# An antibody Fv against ribonuclease VapC

The target is ribonuclease VapC from a Geodermatophilaceae bacterium: MTRVLLDANVFLHAIGSDAVLRPACRRVLSMVEAGELVGEASALIVDEIVHVRNRRLGDRQQAVADGTAAAALCLLHPVAQEDVEAAMGLFVEAPRLQMRDAIHAAVARRYGLSVVLSRDRGFDGIPGLRRVDPADVEAIAALVAGSG

The starting antibody Fv is: VH: QVQLQQSDAELVKPGASVKISCKASGYTYTNLAMHWAKQKPEQGLEWIGYIPPFTGITKYNEKFKGKATLTADKSSSTAYMQLNSLTSEDSAVYFCKRQGIGHWGQGTTLTVSS VL: DIQMTQSPASLSVSVGETVTITCRASENTDMFLAWYQQKQGKSPQLLVYAGDNLADGVPSRFSGSGSGTQYSLKINSLQSEDFGSYYCQHGFFSPSTFGGGTRLEIK

This is the structural model for those sequences.
Amino acid sequence: MTRVLLDANVFLHAIGSDAVLRPACRRVLSMVEAGELVGEASALIVDEIVHVRNRRLGDRQQAVADGTAAAALCLLHPVAQEDVEAAMGLFVEAPRLQMRDAIHAAVARRYGLSVVLSRDRGFDGIPGLRRVDPADVEAIAALVAGSG
Amino acid sequence: QVQLQQSDAELVKPGASVKISCKASGYTYTNLAMHWAKQKPEQGLEWIGYIPPFTGITKYNEKFKGKATLTADKSSSTAYMQLNSLTSEDSAVYFCKRQGIGHWGQGTTLTVSS
Amino acid sequence: DIQMTQSPASLSVSVGETVTITCRASENTDMFLAWYQQKQGKSPQLLVYAGDNLADGVPSRFSGSGSGTQYSLKINSLQSEDFGSYYCQHGFFSPSTFGGGTRLEIK
Repeated sequence: MTRVLLDANVFLHAIGSDAVLRPACRRVLSMVEAGELVGEASALIVDEIVHVRNRRLGDRQQAVADGTAAAALCLLHPVAQEDVEAAMGLFVEAPRLQMRDAIHAAVARRYGLSVVLSRDRGFDGIPGLRRVDPADVEAIAALVAGSG
Repeated sequence: QVQLQQSDAELVKPGASVKISCKASGYTYTNLAMHWAKQKPEQGLEWIGYIPPFTGITKYNEKFKGKATLTADKSSSTAYMQLNSLTSEDSAVYFCKRQGIGHWGQGTTLTVSS
Repeated sequence: DIQMTQSPASLSVSVGETVTITCRASENTDMFLAWYQQKQGKSPQLLVYAGDNLADGVPSRFSGSGSGTQYSLKINSLQSEDFGSYYCQHGFFSPSTFGGGTRLEIK
């Protein structure tokens, strides 16, 4: 079973309005639900989802419901001090990588994940991680087939 | 493997309350919301509500507010649904279901008989 | 809330026939649609997820299709074990909603 790190934006696009990314991210999340992929994430994605949804909706209860749904889908990993320290090193070396994404990458590496599902090219070039675009149907199919 | 084991069938009198359990195994209970559905004989499924054990913030179908109370016990990985003020209209099979698609409990038959 | 309208409510058909069941959503579901089979006295079992993906162990005579607001479940060359009830479901981030069901009976 192929294990993948889910970027918070996969969940946000699945409940957003982008005509391409919404159905693509919904399809990927349905594969995780069905057990075709093992979805994993750092616990920090809940913070990101709740923050973004609260700012967009102005509805704290709905923002928490959205973050709760994302947390319920995947295996959440704790973010330890060592992850933040490793993330700061990645952040200095990768000028396009945001600090929150550096934390996701650090957690992924500590838990032995080698694939991240994200549209954010800031994940490109991180040693030990391969970025796969959730809208890339062939690459997603290869991940599912490669687990079998 | 994910398994959802529900409590046994119940035969109760009108006006009583009942508490149906759903014990989860094979996944981390604290991350997954538990949904509940009602099915009367030869009828469709009605969604009752859900409880995410992580936050405990429940959401109910308006039809079932006041009828159903959802709770969860993280330490035993068990979700509960209490049904109050029972009538013959509450006679049904009740299912628990893990959030998302795929995994359902076996169902608990409730018979409300005078 | 998304409303799911499923048709037909029941069908009386013979083994070997081809059956199509439809589900219409009140809003675009963007493939967040699953199909379940329910045998009498049993819990629903997943057949199709994401509109057109077969779940593990489901025979190839089953197929899902559609997009947007219109989805179909097709059963080619119906077998005796295929009789039962069928439901569509929308829901992942929203409260789950189900279609009204289709009872498939032997003629």

The site is largely helical. One target stretch presents Arg22, Arg26 and Arg27, then Glu33 and Ala34, with Glu36 in the following loop. Another runs from Thr68 through Leu73 into a short strand, and Phe11, Ile15 and Leu29 add hydrophobic surface.

All structures and outcomes here are computed predictions, and none has been measured. Numbering is sequential along each chain, rather than by an antibody scheme. Each round applies script-chosen mutations to the best design so far.

## Around target Glu33 and Glu36

Problem: In round 1, should we expect light-chain p.Ala55Lys and p.Phe92Leu to leave binding intact, or change it?

Solution: They change predicted binding greatly for the better, and both are kept. In CDR-L2, Ala55 has no lasting contact, whereas Lys55 forms a salt bridge with target Glu36 and a hydrogen bond to the target Ala34 backbone. In CDR-L3, Leu92 retains phenylalanine's contacts with target Glu33 and Leu73 and adds Leu29. Charge pairing and hydrophobic fit may both contribute.

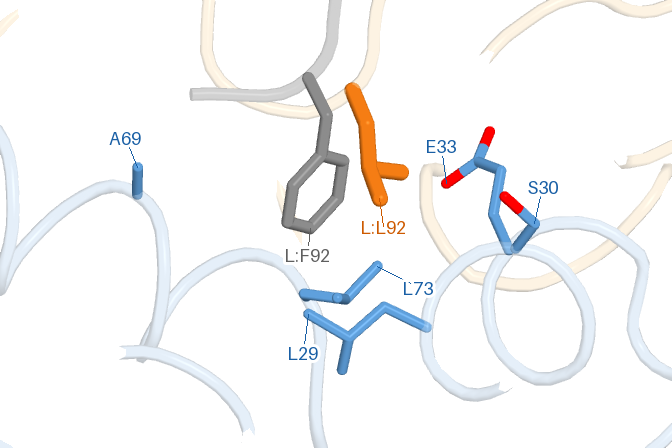
Light-chain p.Phe92Leu near target Leu29, Glu33 and Leu73, with the old side chain gray, the new one orange and target residues blue. These views use one predicted model apiece and draw its polar contacts as dashes; the discussion ignores those that don't recur across predictions.

Problem: Following heavy-chain p.Ile101Ser in round 2, how does the binder compare with the best design so far?

Solution: It is predicted to bind better, so the serine stays. Ile101 in CDR-H3 only grazes target Val32 and Glu33, and Ser101 brushes these plus Ala34 and Gly35. Such faint contacts do not explain the gain, though a small polar residue may suit this edge.

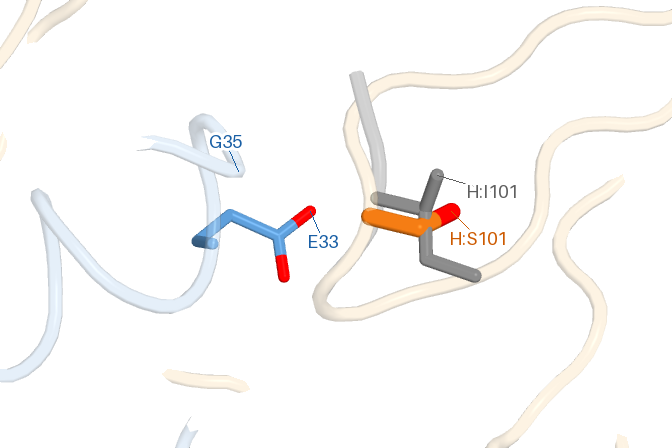
Heavy-chain p.Ile101Ser beside target Glu33 and Gly35.

Problem: In round 3, does the light-chain p.Tyr49Gln and p.Asn53Asp variant gain or lose affinity?

Solution: It loses a great deal of predicted affinity and is dropped. Framework Tyr49 lies against target Ser30, Met31, Ala34 and Glu36, while Asn53 in CDR-L2 hydrogen-bonds to target Arg27. The variant cannot be placed reliably, so its contacts are unknown. Losing the broad ring is a plausible but unisolated cause.

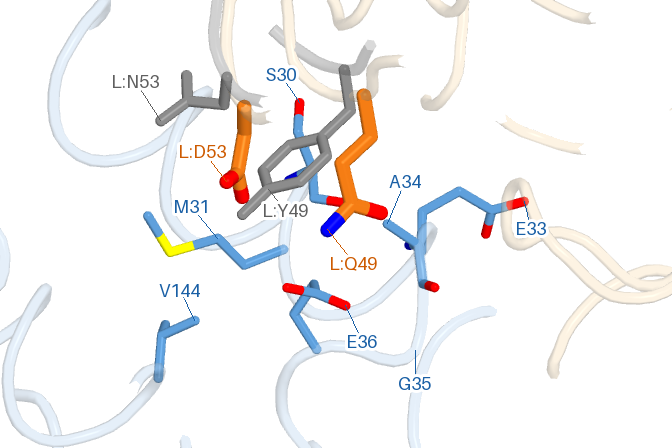
Light-chain p.Tyr49Gln and p.Asn53Asp, overlaid on the earlier pose near target Ser30, Met31, Ala34 and Glu36.

## CDR-L1 and the target's arginines

Problem: In round 4, do light-chain p.Thr29Phe and p.Asp30Lys raise binding?

Solution: They don't; predicted binding falls steeply, and neither is kept. Thr29 hydrogen-bonds through its backbone to target Arg26, and Asp30 rests against that arginine while forming a salt bridge with target Arg22. Neither replacement holds a contact. A lysine facing arginines probably trades attraction for repulsion.

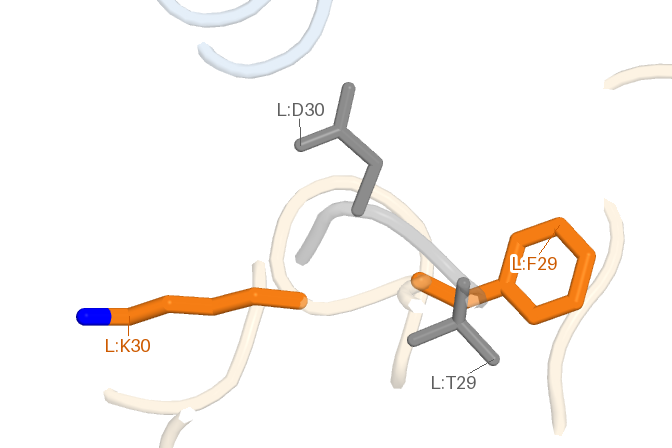
Light-chain p.Asp30Lys and p.Thr29Phe, with the old binder overlaid on the new pose and no target residue near enough to draw.

Problem: Is round 5's variant, heavy-chain p.Gly102Ser with light-chain p.Met31Tyr, worse at binding than the best design so far?

Solution: No, it is predicted to be better, and both mutations carry forward. Light-chain Met31 merely skims target Arg27, whereas Tyr31 settles against Pro23 and Arg27, both good partners for an aromatic ring. Heavy-chain Ser102 gives up glycine's backbone hydrogen bond with target Glu33 and just brushes Ala34. The tyrosine looks the likelier contributor, but is not tested alone.

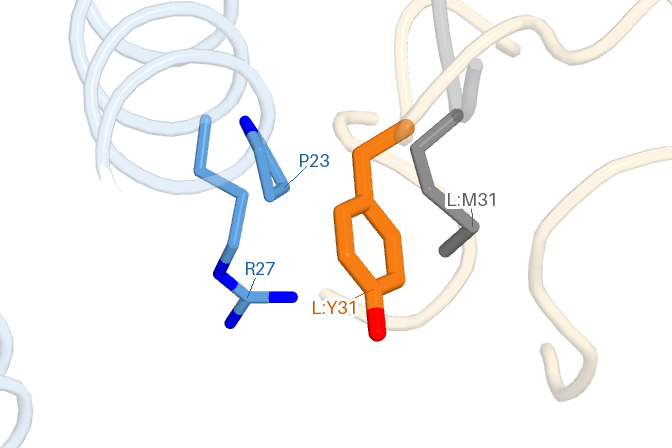
Light-chain p.Met31Tyr with target Pro23 and Arg27.

Problem: In round 6, should we expect light-chain p.Phe32Gln and p.Asp52Glu to leave binding intact?

Solution: No, they change predicted binding for the worse and are discarded. Gln32 still meets target Arg26, and Glu52 preserves the salt bridge with target Arg27. However, light-chain Asn28 and Thr29 lose their backbone hydrogen bonds to target Arg22 and Arg26. Perhaps the ring and the shorter acid seat these loops better.

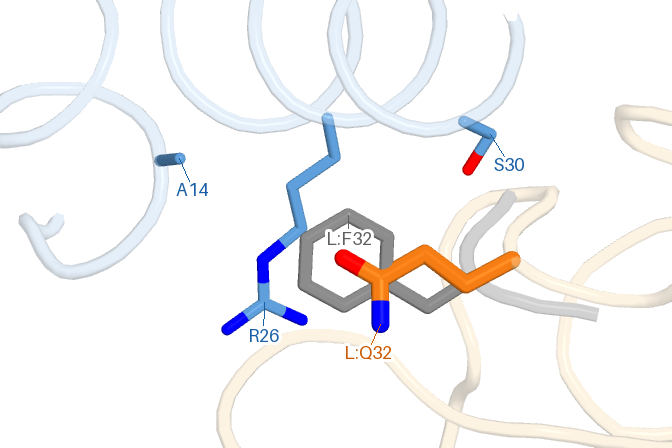
Light-chain p.Phe32Gln near target Arg26 and Ser30.

## The two flanks of the interface

Problem: Following heavy-chain p.Leu32Val and light-chain p.Asp30Arg in round 7, how does the binder compare?

Solution: It is predicted to bind far worse, and the pair is rejected. In CDR-H1, Leu32 spans target Leu73, Cys74 and Leu75, but the shorter valine reaches only Leu75. Light-chain Arg30 loses aspartate's salt bridge with target Arg22 and finds no stable partner. Either could be responsible.

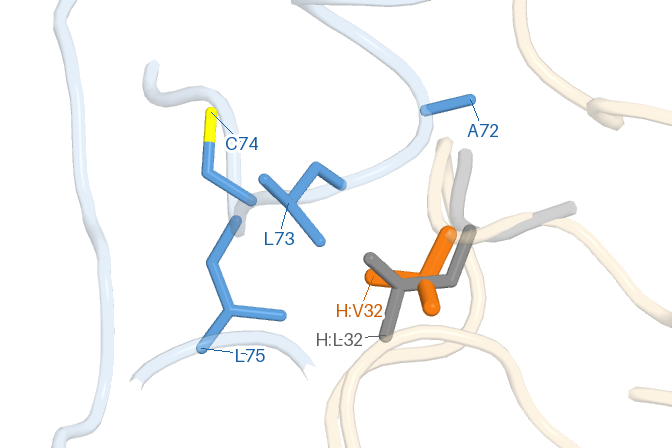
Heavy-chain p.Leu32Val beside target Leu73, Cys74 and Leu75.

Problem: In round 8, does the variant with heavy-chain p.Ile57Leu and light-chain p.Tyr49Arg gain or lose affinity?

Solution: Its predicted affinity drops sharply, so it is set aside. Heavy-chain Leu57 in CDR-H2 leans on target Thr68, which isoleucine hardly reaches. Light-chain Arg49 gains a salt bridge with target Glu36 and keeps Met31 and Ala34, but loses Ser30. With round 3, this suggests that tyrosine's shape matters more than an added charge pair.

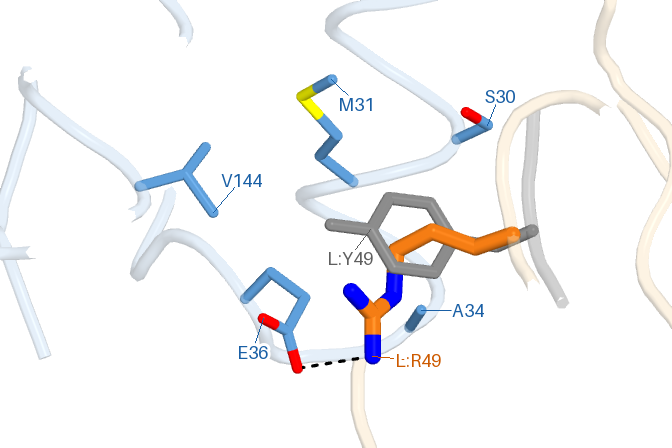
Light-chain p.Tyr49Arg among target Ser30, Met31, Ala34 and Glu36.

Problem: In round 9, do heavy-chain p.Leu32Val and light-chain p.Asn28Thr raise binding?

Solution: They don't; they lower predicted binding markedly and are not retained. Heavy-chain Val32 now has no persistent contact, and neighboring Asn31 loses its hydrogen bonds to the backbone of target Ala71 and Cys74. Light-chain Thr28 lacks asparagine's backbone hydrogen bond to target Arg22. Valine has now accompanied large losses with different partners, suggesting it is too short.

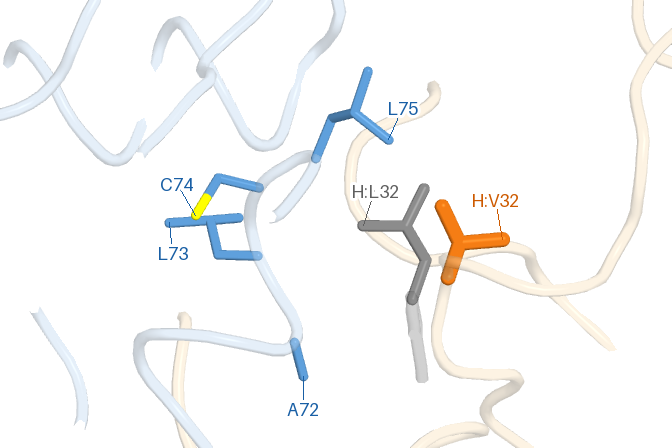
Heavy-chain p.Leu32Val with target Ala72 through Leu75.

## Around target Leu73

Problem: Is round 10's variant, heavy-chain p.Asn31Met with p.Gln99Phe, worse at binding than the best design so far?

Solution: Yes, it is predicted to be worse, and neither mutation stays. Met31 touches target Leu75 but cannot reproduce asparagine's hydrogen bonds to the target backbone. In CDR-H3, Phe99 extends glutamine's contact with target Leu73 to Val32 and Glu33. The added hydrophobic contact apparently fails to offset what is lost.

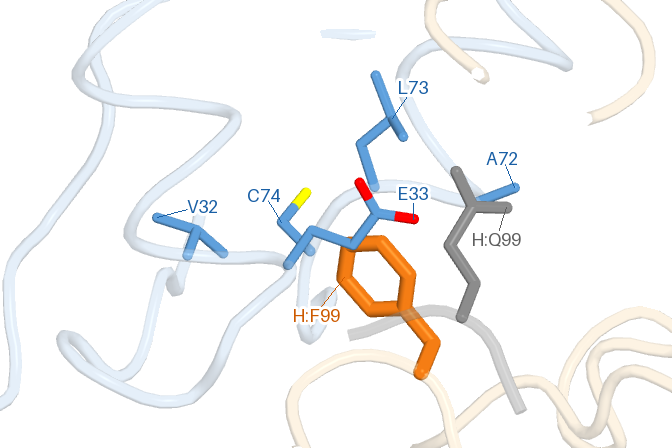
Heavy-chain p.Gln99Phe near target Val32, Glu33 and Leu73.

Problem: In round 11, should we expect light-chain p.Leu92Arg to leave binding intact, or change it?

Solution: It changes predicted binding for the worse, so leucine remains. Leu92 nestles against target Leu29, Glu33 and Leu73, while Arg92 keeps no regular contact, despite the nearby glutamate. The flanking leucines probably make this a poor place for a charge.

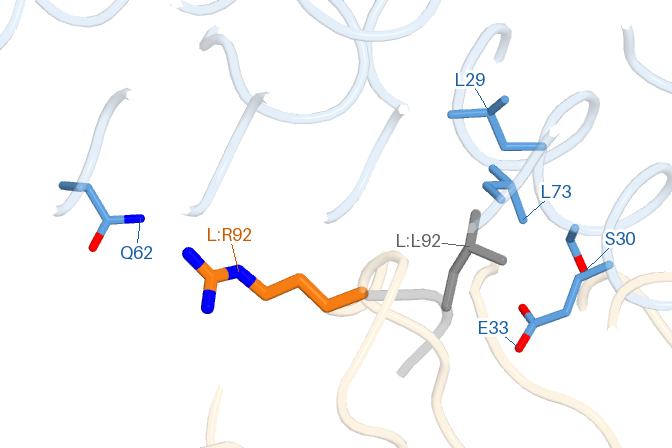
Light-chain p.Leu92Arg near target Leu29, Glu33 and Leu73.

Problem: Following heavy-chain p.Gln99Ala in round 12, how does the binder compare?

Solution: It is predicted to bind comparably, and glutamine stays. Gln99 rests on target Leu73, whereas Ala99 only grazes Glu33, Ala72 and Leu73. The glutamine side chain therefore seems to contribute little.

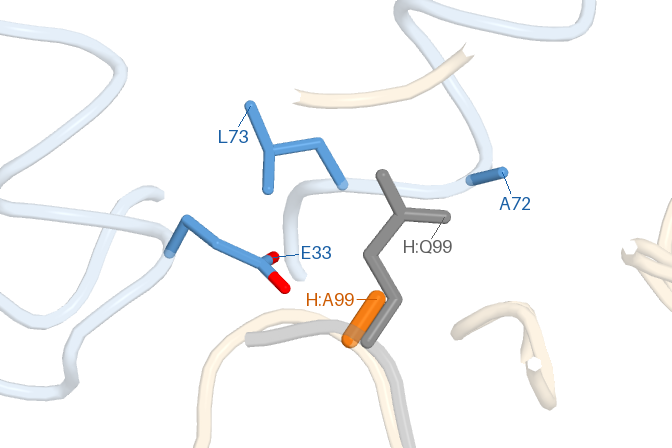
Heavy-chain p.Gln99Ala beside target Glu33, Ala72 and Leu73.

Problem: In round 13, does the heavy-chain p.Pro52Ile and p.Gly100Ala variant gain or lose affinity?

Solution: It gains predicted affinity, and both mutations are adopted. In CDR-H2, Pro52 contacts target Thr68, while Ile52 sits against Ala72 instead. Ala100 keeps glycine's backbone hydrogen bond to target Glu33 and adds contact with Val32. Modest nonpolar additions may fill gaps here, though the credit cannot be divided.

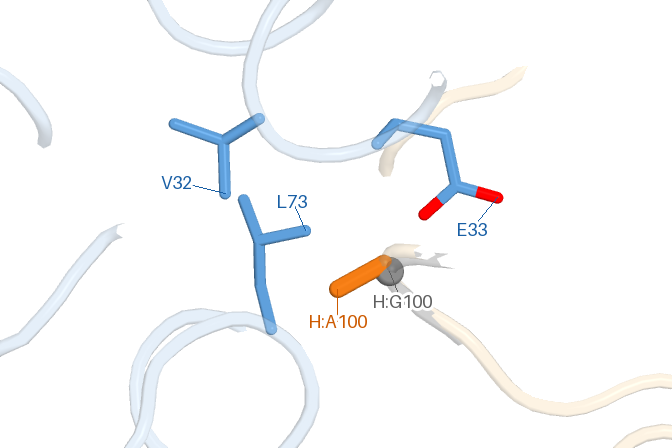
Heavy-chain p.Gly100Ala with target Val32, Glu33 and Leu73.

## CDR-L3 and the hydrophobic patch

Problem: In round 14, do light-chain p.Thr29Ile and p.Phe93Leu raise binding?

Solution: They don't; predicted binding is about flat, and they are not carried forward. Ile29 preserves the hydrogen bond to target Arg26, which uses the binder's backbone. Leu93 keeps phenylalanine's contacts with target Ile15 and Ala69 and adds Phe11 and Leu29. This patch appears to accept either hydrophobic residue.

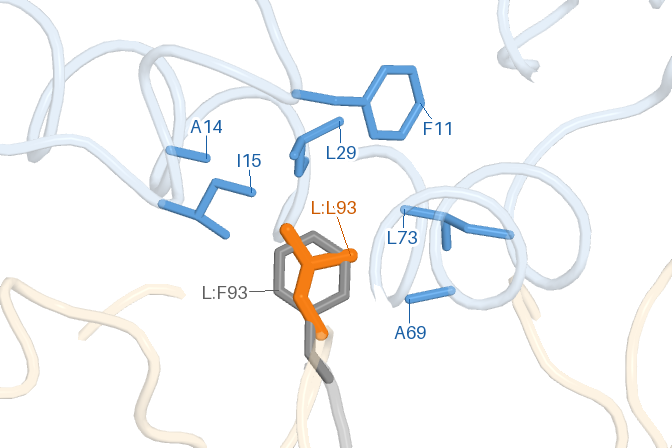
Light-chain p.Phe93Leu among target Phe11, Ile15, Leu29 and Ala69.

Problem: Is round 15's variant, heavy-chain p.Leu32Phe with light-chain p.Leu92Tyr, worse at binding than the best design so far?

Solution: Yes, the prediction is worse, and both leucines stay. Heavy-chain Phe32 touches the same target residues as leucine. Light-chain Tyr92 adds target Phe11, Ala69 and Ala70 but loses Glu33, and light-chain Thr29 loses its hydrogen bond to target Arg26. The larger rings may nudge the binder out of position.

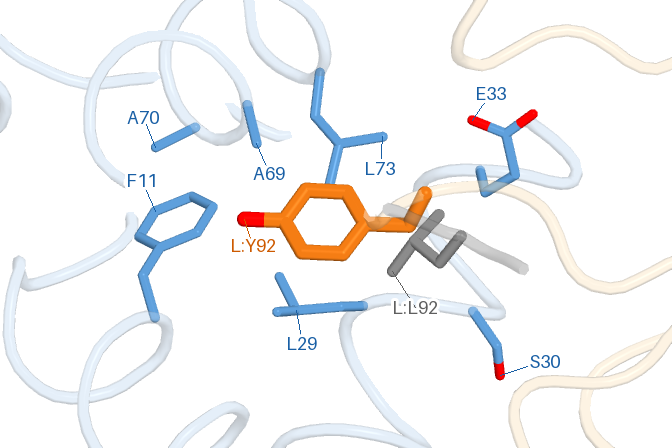
Light-chain p.Leu92Tyr near target Phe11, Leu29, Glu33, Ala69 and Leu73.

## What the target wants from a binder

The best design overall comes from round 13 and is predicted to bind far better than the start, with a confidently modelled interface. It carries heavy-chain p.Pro52Ile, p.Gly100Ala, p.Ile101Ser and p.Gly102Ser, and light-chain p.Met31Tyr, p.Ala55Lys and p.Phe92Leu.

Its sequence is: VH: QVQLQQSDAELVKPGASVKISCKASGYTYTNLAMHWAKQKPEQGLEWIGYIIPFTGITKYNEKFKGKATLTADKSSSTAYMQLNSLTSEDSAVYFCKRQASSHWGQGTTLTVSS VL: DIQMTQSPASLSVSVGETVTITCRASENTDYFLAWYQQKQGKSPQLLVYAGDNLKDGVPSRFSGSGSGTQYSLKINSLQSEDFGSYYCQHGLFSPSTFGGGTRLEIK

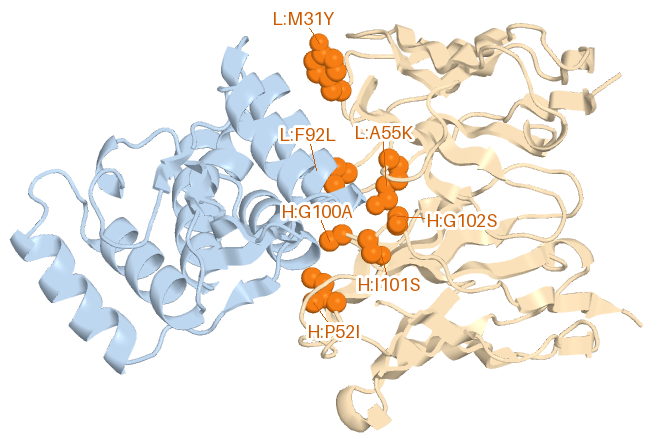
The final complex, with the target pale blue, the binder pale orange and side chains that differ from the start as orange spheres.

The predictions favor matching the target's charges: light-chain Asp30 and Asp52 against Arg22 and Arg27, light-chain Lys55 against Glu36, and heavy-chain Lys97 against Glu33. They favor light-chain aromatics along the same helix, with Tyr31 at target Pro23 and Arg27, Phe32 at Arg26, and Tyr49 at Met31 and Ala34.

Around target Leu73, they favor leucine at heavy-chain 32 and light-chain 92, with heavy-chain Asn31 bonding to the target backbone and Ile52 against Ala72. Small residues at heavy-chain 100 and 101 let the binder's backbone reach target Glu33. Heavy-chain 99 tolerates alanine, and light-chain 93 appears to take phenylalanine or leucine.

The predictions argue against positive charge at light-chain 30 or 92, glutamine or arginine in place of light-chain Tyr49, and valine at heavy-chain 32. Apart from light-chain Arg92, these warnings rest on paired mutations and remain inferences.